An isoleucine on an exposed β-strand lay at the heart of this site, with methionines to one side and arginines close by along the chain. It belonged to the target, a DUF4426 domain-containing protein from Gammaproteobacteria, which was paired with an 81-residue minibinder. Every structure here was computed, and every verdict on binding came from a predicted score for the interface, not from measurement.

Target sequence: MTKTRILIALSLFGFLSACGGPGENAEIPEAQPASASSADIGDYTVHFSAQSTDQLPPQIASAYNIVRSKNRAMLTVSIIRMSDNLSVHADVTVKTVNMTEQLKNVTLRLIEEPGTDGAPGAIYYVGVTPVANREMLKFDISVTPEGVDKESRVRFIRQFFTD

Starting binder: GIVRLTFKLRGKDGKVKIVEMEYDLDTRLFRTISSDIDLPKILTIAQFKEIAEKQGLEMTVAVNEDSPDYDEFMDAYLRSN

In the starting model, the binder's fourth strand ran alongside that target strand, with backbone hydrogen bonds from binder Val61 to target Ile157 and from binder Val63 to target Arg155. The binder's second helix covered the neighbouring side chains, and salt bridges ringed the patch.

The first mutant changed binder threonine 60 to asparagine and was inferior by the score to the starting design. Thr60, in the fourth strand, had only grazed target Ala34, Ser35, Phe156 and Ile157. Asn60 rested against Ser35 and hydrogen-bonded to its backbone. Asparagine suits β-strands less well than threonine does, which may have outweighed the new bond.

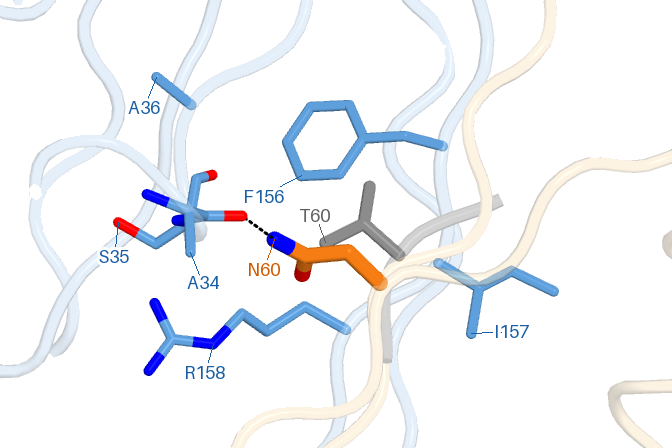
Binder threonine 60 to asparagine near target Ser35, Phe156 and Ile157, with the old side chain gray, the new one orange and target residues blue. The close-ups each come from a single predicted structure, whose polar contacts are dashed; the text goes by what most predictions agree on, which may be fewer bonds.

Combining threonine 60 to glycine with glutamate 65 to asparagine also gave an inferior score. Binder Glu65, in a loop, had used its backbone to hydrogen-bond to target Arg155. The mutant could not be placed reliably, so its contacts were unknown. Glycine is another poor strand former, though either edit could have been responsible.

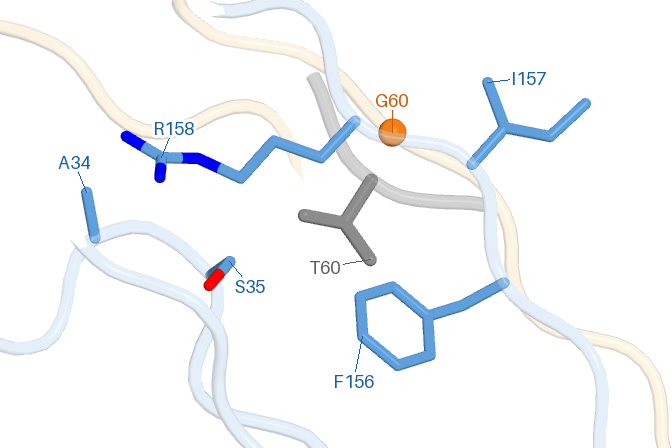
Threonine 60 to glycine, laid onto the earlier design's pose beside target Ser35, Phe156 and Ile157.

With lysine 49 to glutamate and glutamate 53 to alanine, the binder was far inferior by the score. In its first helix, Lys49 had leaned on target Met136 while Glu53 formed a salt bridge with target Arg134. No trustworthy complex emerged. Alanine cannot make that bridge and glutamate offers less hydrocarbon than lysine, so both edits may have cost something.

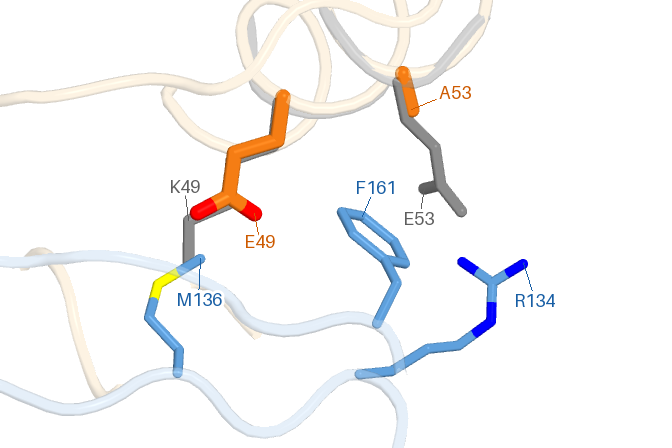
Lysine 49 to glutamate and glutamate 53 to alanine, with target Arg134, Met136 and Phe161.

A mutant carrying glycine 14 to glutamate and glutamate 53 to arginine scored as inferior to the running best. Gly14, in the binder's second strand, had only brushed target Gln32. The new binding geometry was uncertain, but Arg53 would have put a positive charge where the acidic partner of target Arg134 had been, a plausible source of repulsion.

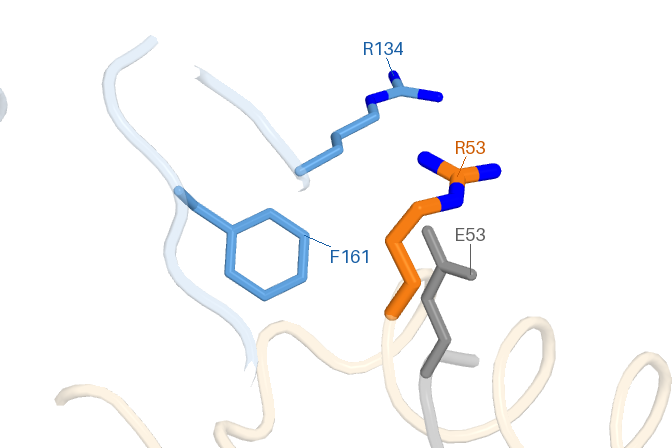
Glutamate 53 to arginine beside target Arg134 and Phe161.

Changing leucine 78 to tyrosine left the design far inferior by the score. From the second helix, Leu78 had nestled among target Val97, Asn98, Met99, Met136 and Lys138. With tyrosine there, the binder found no dependable position. The long, rigid ring was probably a poor fit for a hollow that accommodated leucine.

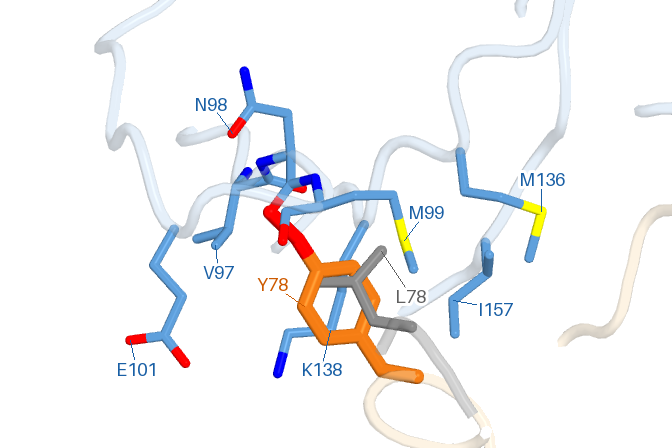
Leucine 78 to tyrosine among target Val97, Met99, Met136 and Lys138.

Aspartate 66 to glutamate came out about level with the running best and was not kept. In the binder loop after the fourth strand, Asp66 had formed a salt bridge with target Arg153, whereas Glu66 simply lay against that arginine. The bridge may have been worth little, as is common where water competes for the charges.

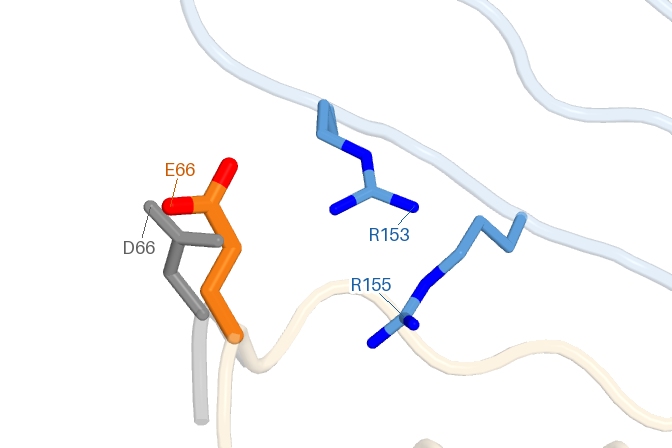
Aspartate 66 to glutamate near target Arg153 and Arg155.

The score was far inferior for lysine 12 to glutamate together with methionine 74 to aspartate. Binder Lys12, in a loop, had made no lasting contact, but Met74 of the second helix had pressed against target Lys138, Arg155, Phe156 and Ile157. The mutant's placement was unresolved. Burying a short, charged side chain against those last two residues seemed the likelier problem, although the edits were not separated.

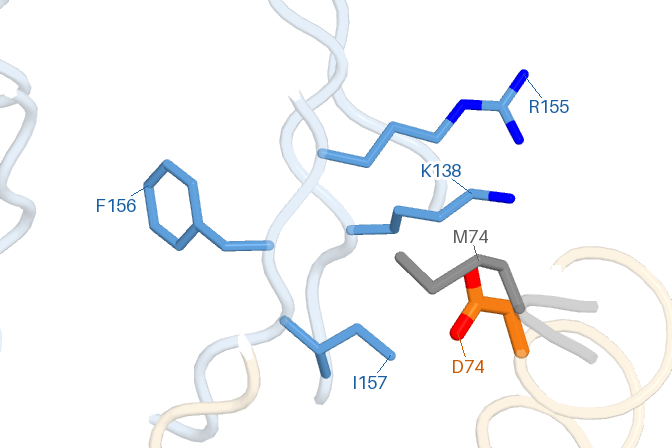
Methionine 74 to aspartate with target Lys138, Arg155, Phe156 and Ile157.

Glutamate 53 to aspartate, paired with glutamate 65 to isoleucine, proved inferior by the score. Binder Asp53 kept the salt bridge to target Arg134. Ile65 touched target Ile41, but the backbone hydrogen bond from this position to target Arg155 was gone. That trade may have been unfavorable, or the shorter acid may have fitted less well.

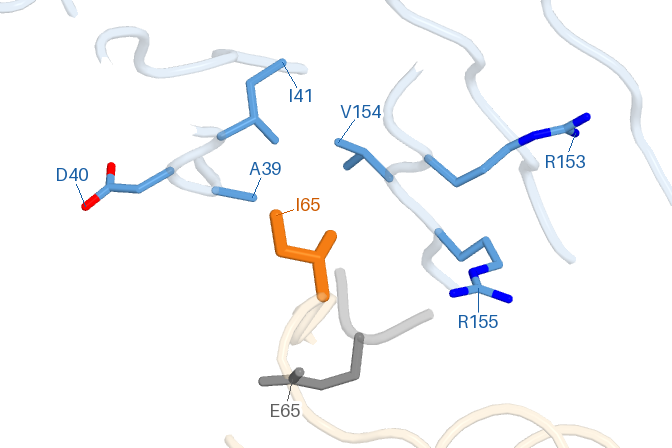
Glutamate 65 to isoleucine near target Ile41 and Arg155.

Next came leucine 78 to arginine, which was far inferior by the score. No credible arrangement replaced the one in which leucine had met target Val97, Met99 and Met136. Taken with the tyrosine result, this suggested that the hollow preferred a moderately sized, nonpolar side chain. The starting design was still the running best.

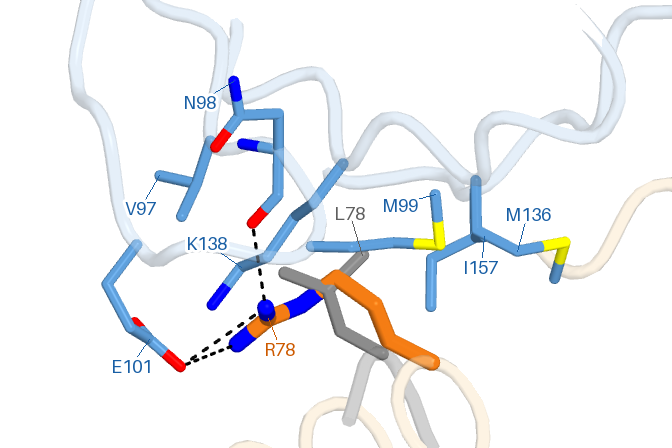
Leucine 78 to arginine among target Val97, Met99, Met136 and Lys138.

Asparagine 64 to serine plus arginine 79 to tyrosine was far superior by the score and became the running best. In the binder loop, Asn64 had contacted target Ala39 and hydrogen-bonded to the backbone of Asp40, while Ser64 only skimmed that region. On the second helix, Arg79 had formed a salt bridge with target Glu101, whereas Tyr79 lay against both Met99 and Glu101. Binder Val16 also gained contact with target Ala34. Covering methionine with an aromatic ring was an appealing explanation, but neither edit was tested alone.

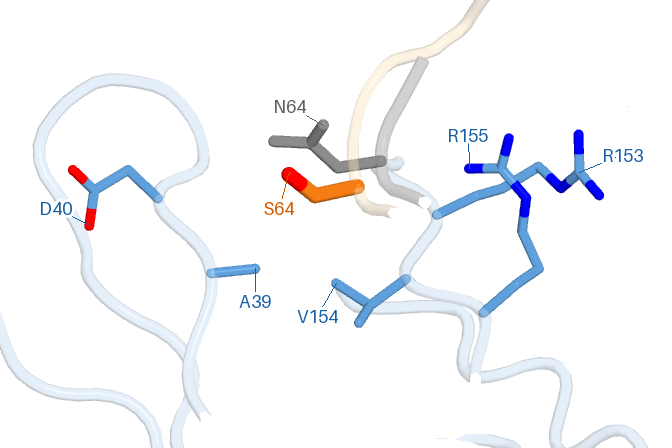
Asparagine 64 to serine beside target Ala39, Asp40 and Arg153.

On that background, glutamate 53 to lysine with aspartate 71 to phenylalanine returned a far inferior score. Binder Glu53 had paired with target Arg134, and Asp71, in the second helix, with target Arg153 and Arg155. The complex could not be modelled with confidence. Removing both acids presumably left these arginines without some of their favorable partners.

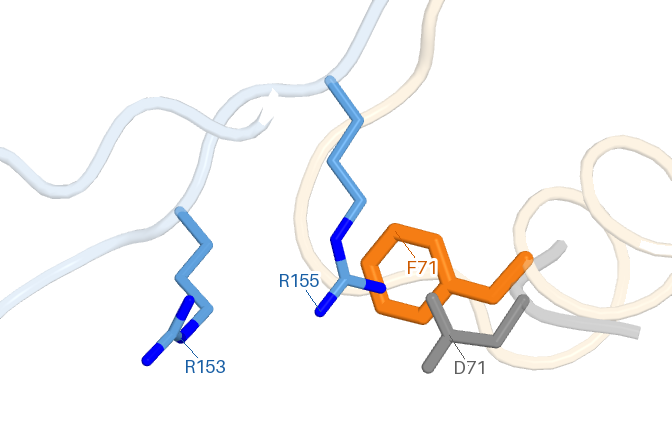
Aspartate 71 to phenylalanine with target Arg153 and Arg155.

Methionine 59 to proline was superior by the score and was carried forward. Met59, in the fourth strand, had rested on target Ile157, whereas Pro59 made a backbone-to-backbone hydrogen bond with target Gln159, extending the strand pairing. Proline has no amide hydrogen to donate, but its carbonyl can accept a bond, and its ring may have held the backbone in a suitable shape.

Nearby, binder Glu58 gained contact with target Phe160, and binder Thr60 with target Arg158. The improvement came even though binder Arg10 now sat near the like charge of Arg158 and two salt bridges were lost, from binder Asp71 to target Arg153 and from binder Asp75 to target Lys138.

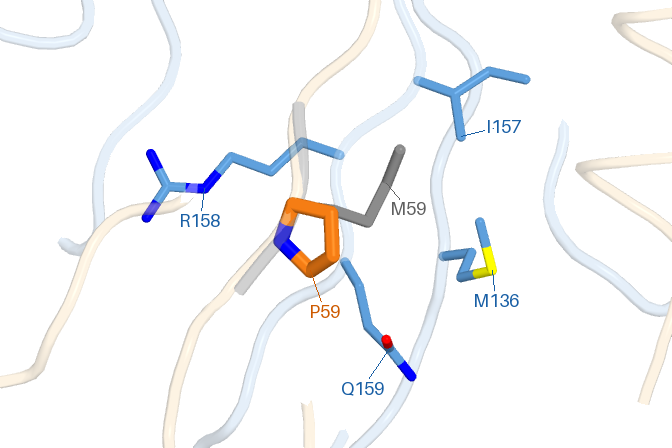
Methionine 59 to proline alongside target Ile157, Arg158 and Gln159.

Adding arginine 10 to threonine and serine 64 to asparagine produced a superior score, and both edits joined the running best. Arg10, in the binder's first strand, had hydrogen-bonded to target Gln55 while sitting close to Arg158. Thr10 only grazed target Ser35 and Arg158, which may have relieved repulsion. The restored Asn64 again lay against target Ala39, while binder Ala62 lost a contact with target Phe156. Either edit could have helped, and the reversal hinted that serine had not driven the earlier gain.

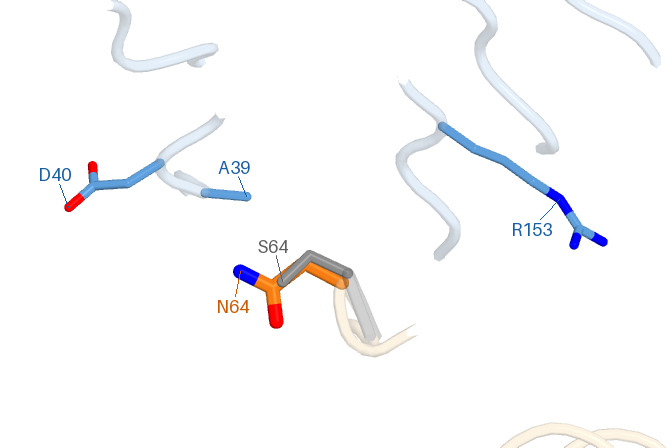
Serine 64 to asparagine near target Ala39, Asp40 and Arg153.

By the score, valine 61 to serine was far inferior to the running best. Both residues made the fourth strand's backbone hydrogen bond with target Ile157. Binder Ala62 even regained target Phe156, and Asn64 its bond to the backbone of target Asp40, so the contacts did not explain the drop. Valine's strand preference or its nonpolar bulk may have mattered.

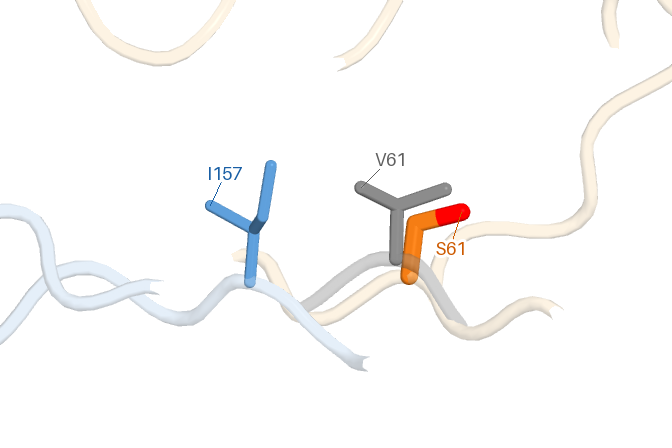
Valine 61 to serine beside target Ile157.

A mutant with glutamate 58 to glutamine and proline 59 to leucine was far inferior by the score. In the fourth strand, Glu58 had formed a salt bridge with target Arg158, lain along Gln159, Phe160 and Phe161, and hydrogen-bonded to the Phe161 backbone. Gln58 made just a hydrogen bond to Arg158, and Leu59 lost the backbone pairing with Gln159. Binder Lys8 and Val16 also lost contacts around target Ser35, although Asn64 bonded to target Asp40 and Asp75 bridged to target Lys138. This end of the strand appeared to have loosened, through either edit or both.

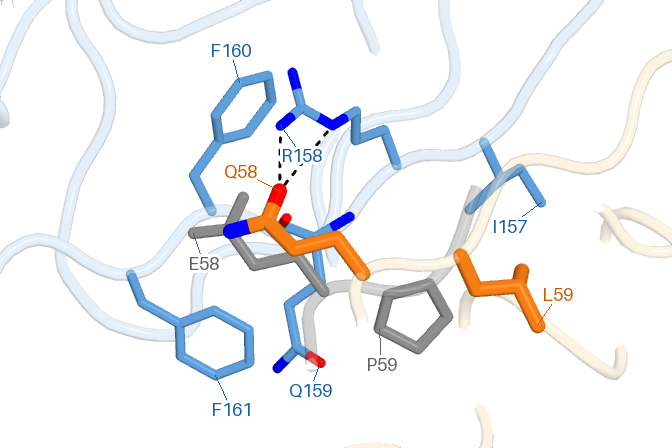
Glutamate 58 to glutamine and proline 59 to leucine along target Ile157 through Phe161.

Glutamate 53 to histidine with aspartate 75 to glutamate left the score essentially unchanged, and the running best stood. Like Glu53, binder His53 lay against target Arg134 and Phe161, with a hydrogen bond to the arginine replacing the salt bridge. At position 75 in the second helix, either acid scarcely reached target Lys138. Binder Lys12 gained a backbone hydrogen bond to target Gln55, while Asp66 lost its bridge to target Arg153. Position 53 thus seemed able to do without a negative charge when packing and a polar bond remained.

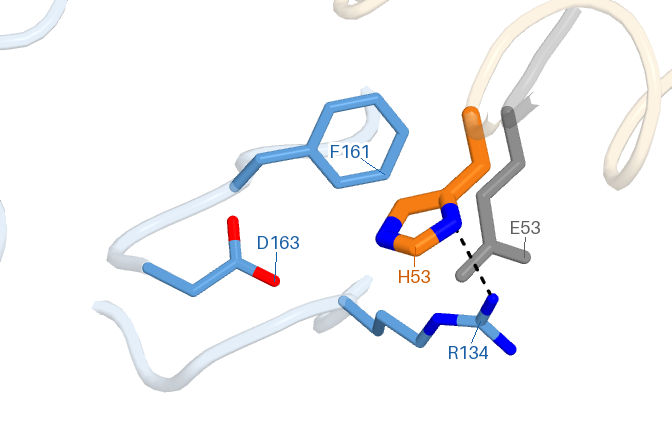
Glutamate 53 to histidine with target Arg134, Phe161 and Asp163.

The best design overall carried arginine 10 to threonine, methionine 59 to proline and arginine 79 to tyrosine, with position 64 back at its original asparagine. It was far superior to the start by the score, and its interface was predicted with confidence.

Final binder: GIVRLTFKLTGKDGKVKIVEMEYDLDTRLFRTISSDIDLPKILTIAQFKEIAEKQGLEPTVAVNEDSPDYDEFMDAYLYSN

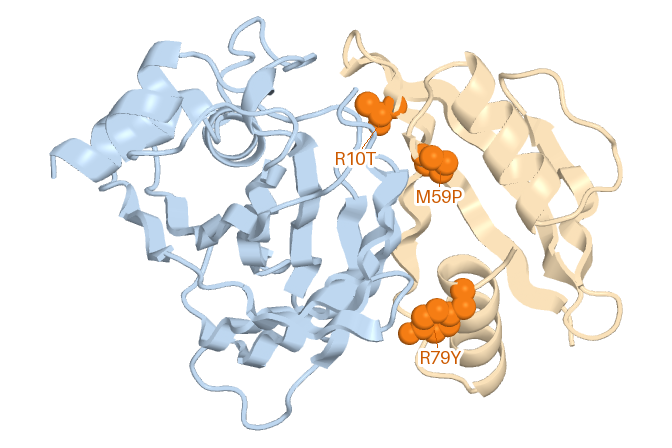
The whole final complex, with the target pale blue, the binder pale orange and side chains that differ from the start as orange spheres.

Against this target, the predictions favored a binder strand pairing with target Arg155, Ile157 and Gln159 through Val63, Val61 and Pro59, supported by Glu58 and Thr60 at target Arg158. They also favored a helix bearing nonpolar and aromatic side chains, with Met74, Tyr77, Leu78 and Tyr79 covering target Ile157, Met136 and Met99. Around the rim, the preferred designs had an acid at binder position 71 facing target Arg155, glutamate or histidine at 53 facing target Arg134, and a small neutral residue at 10.

For predicted binding, the things to avoid were asparagine at binder position 60, serine at 61, and tyrosine or arginine at 78. Paired edits argued, less directly, against glycine at 60, a positive charge at 53, aspartate at 74, and replacing Glu58 and Pro59 together.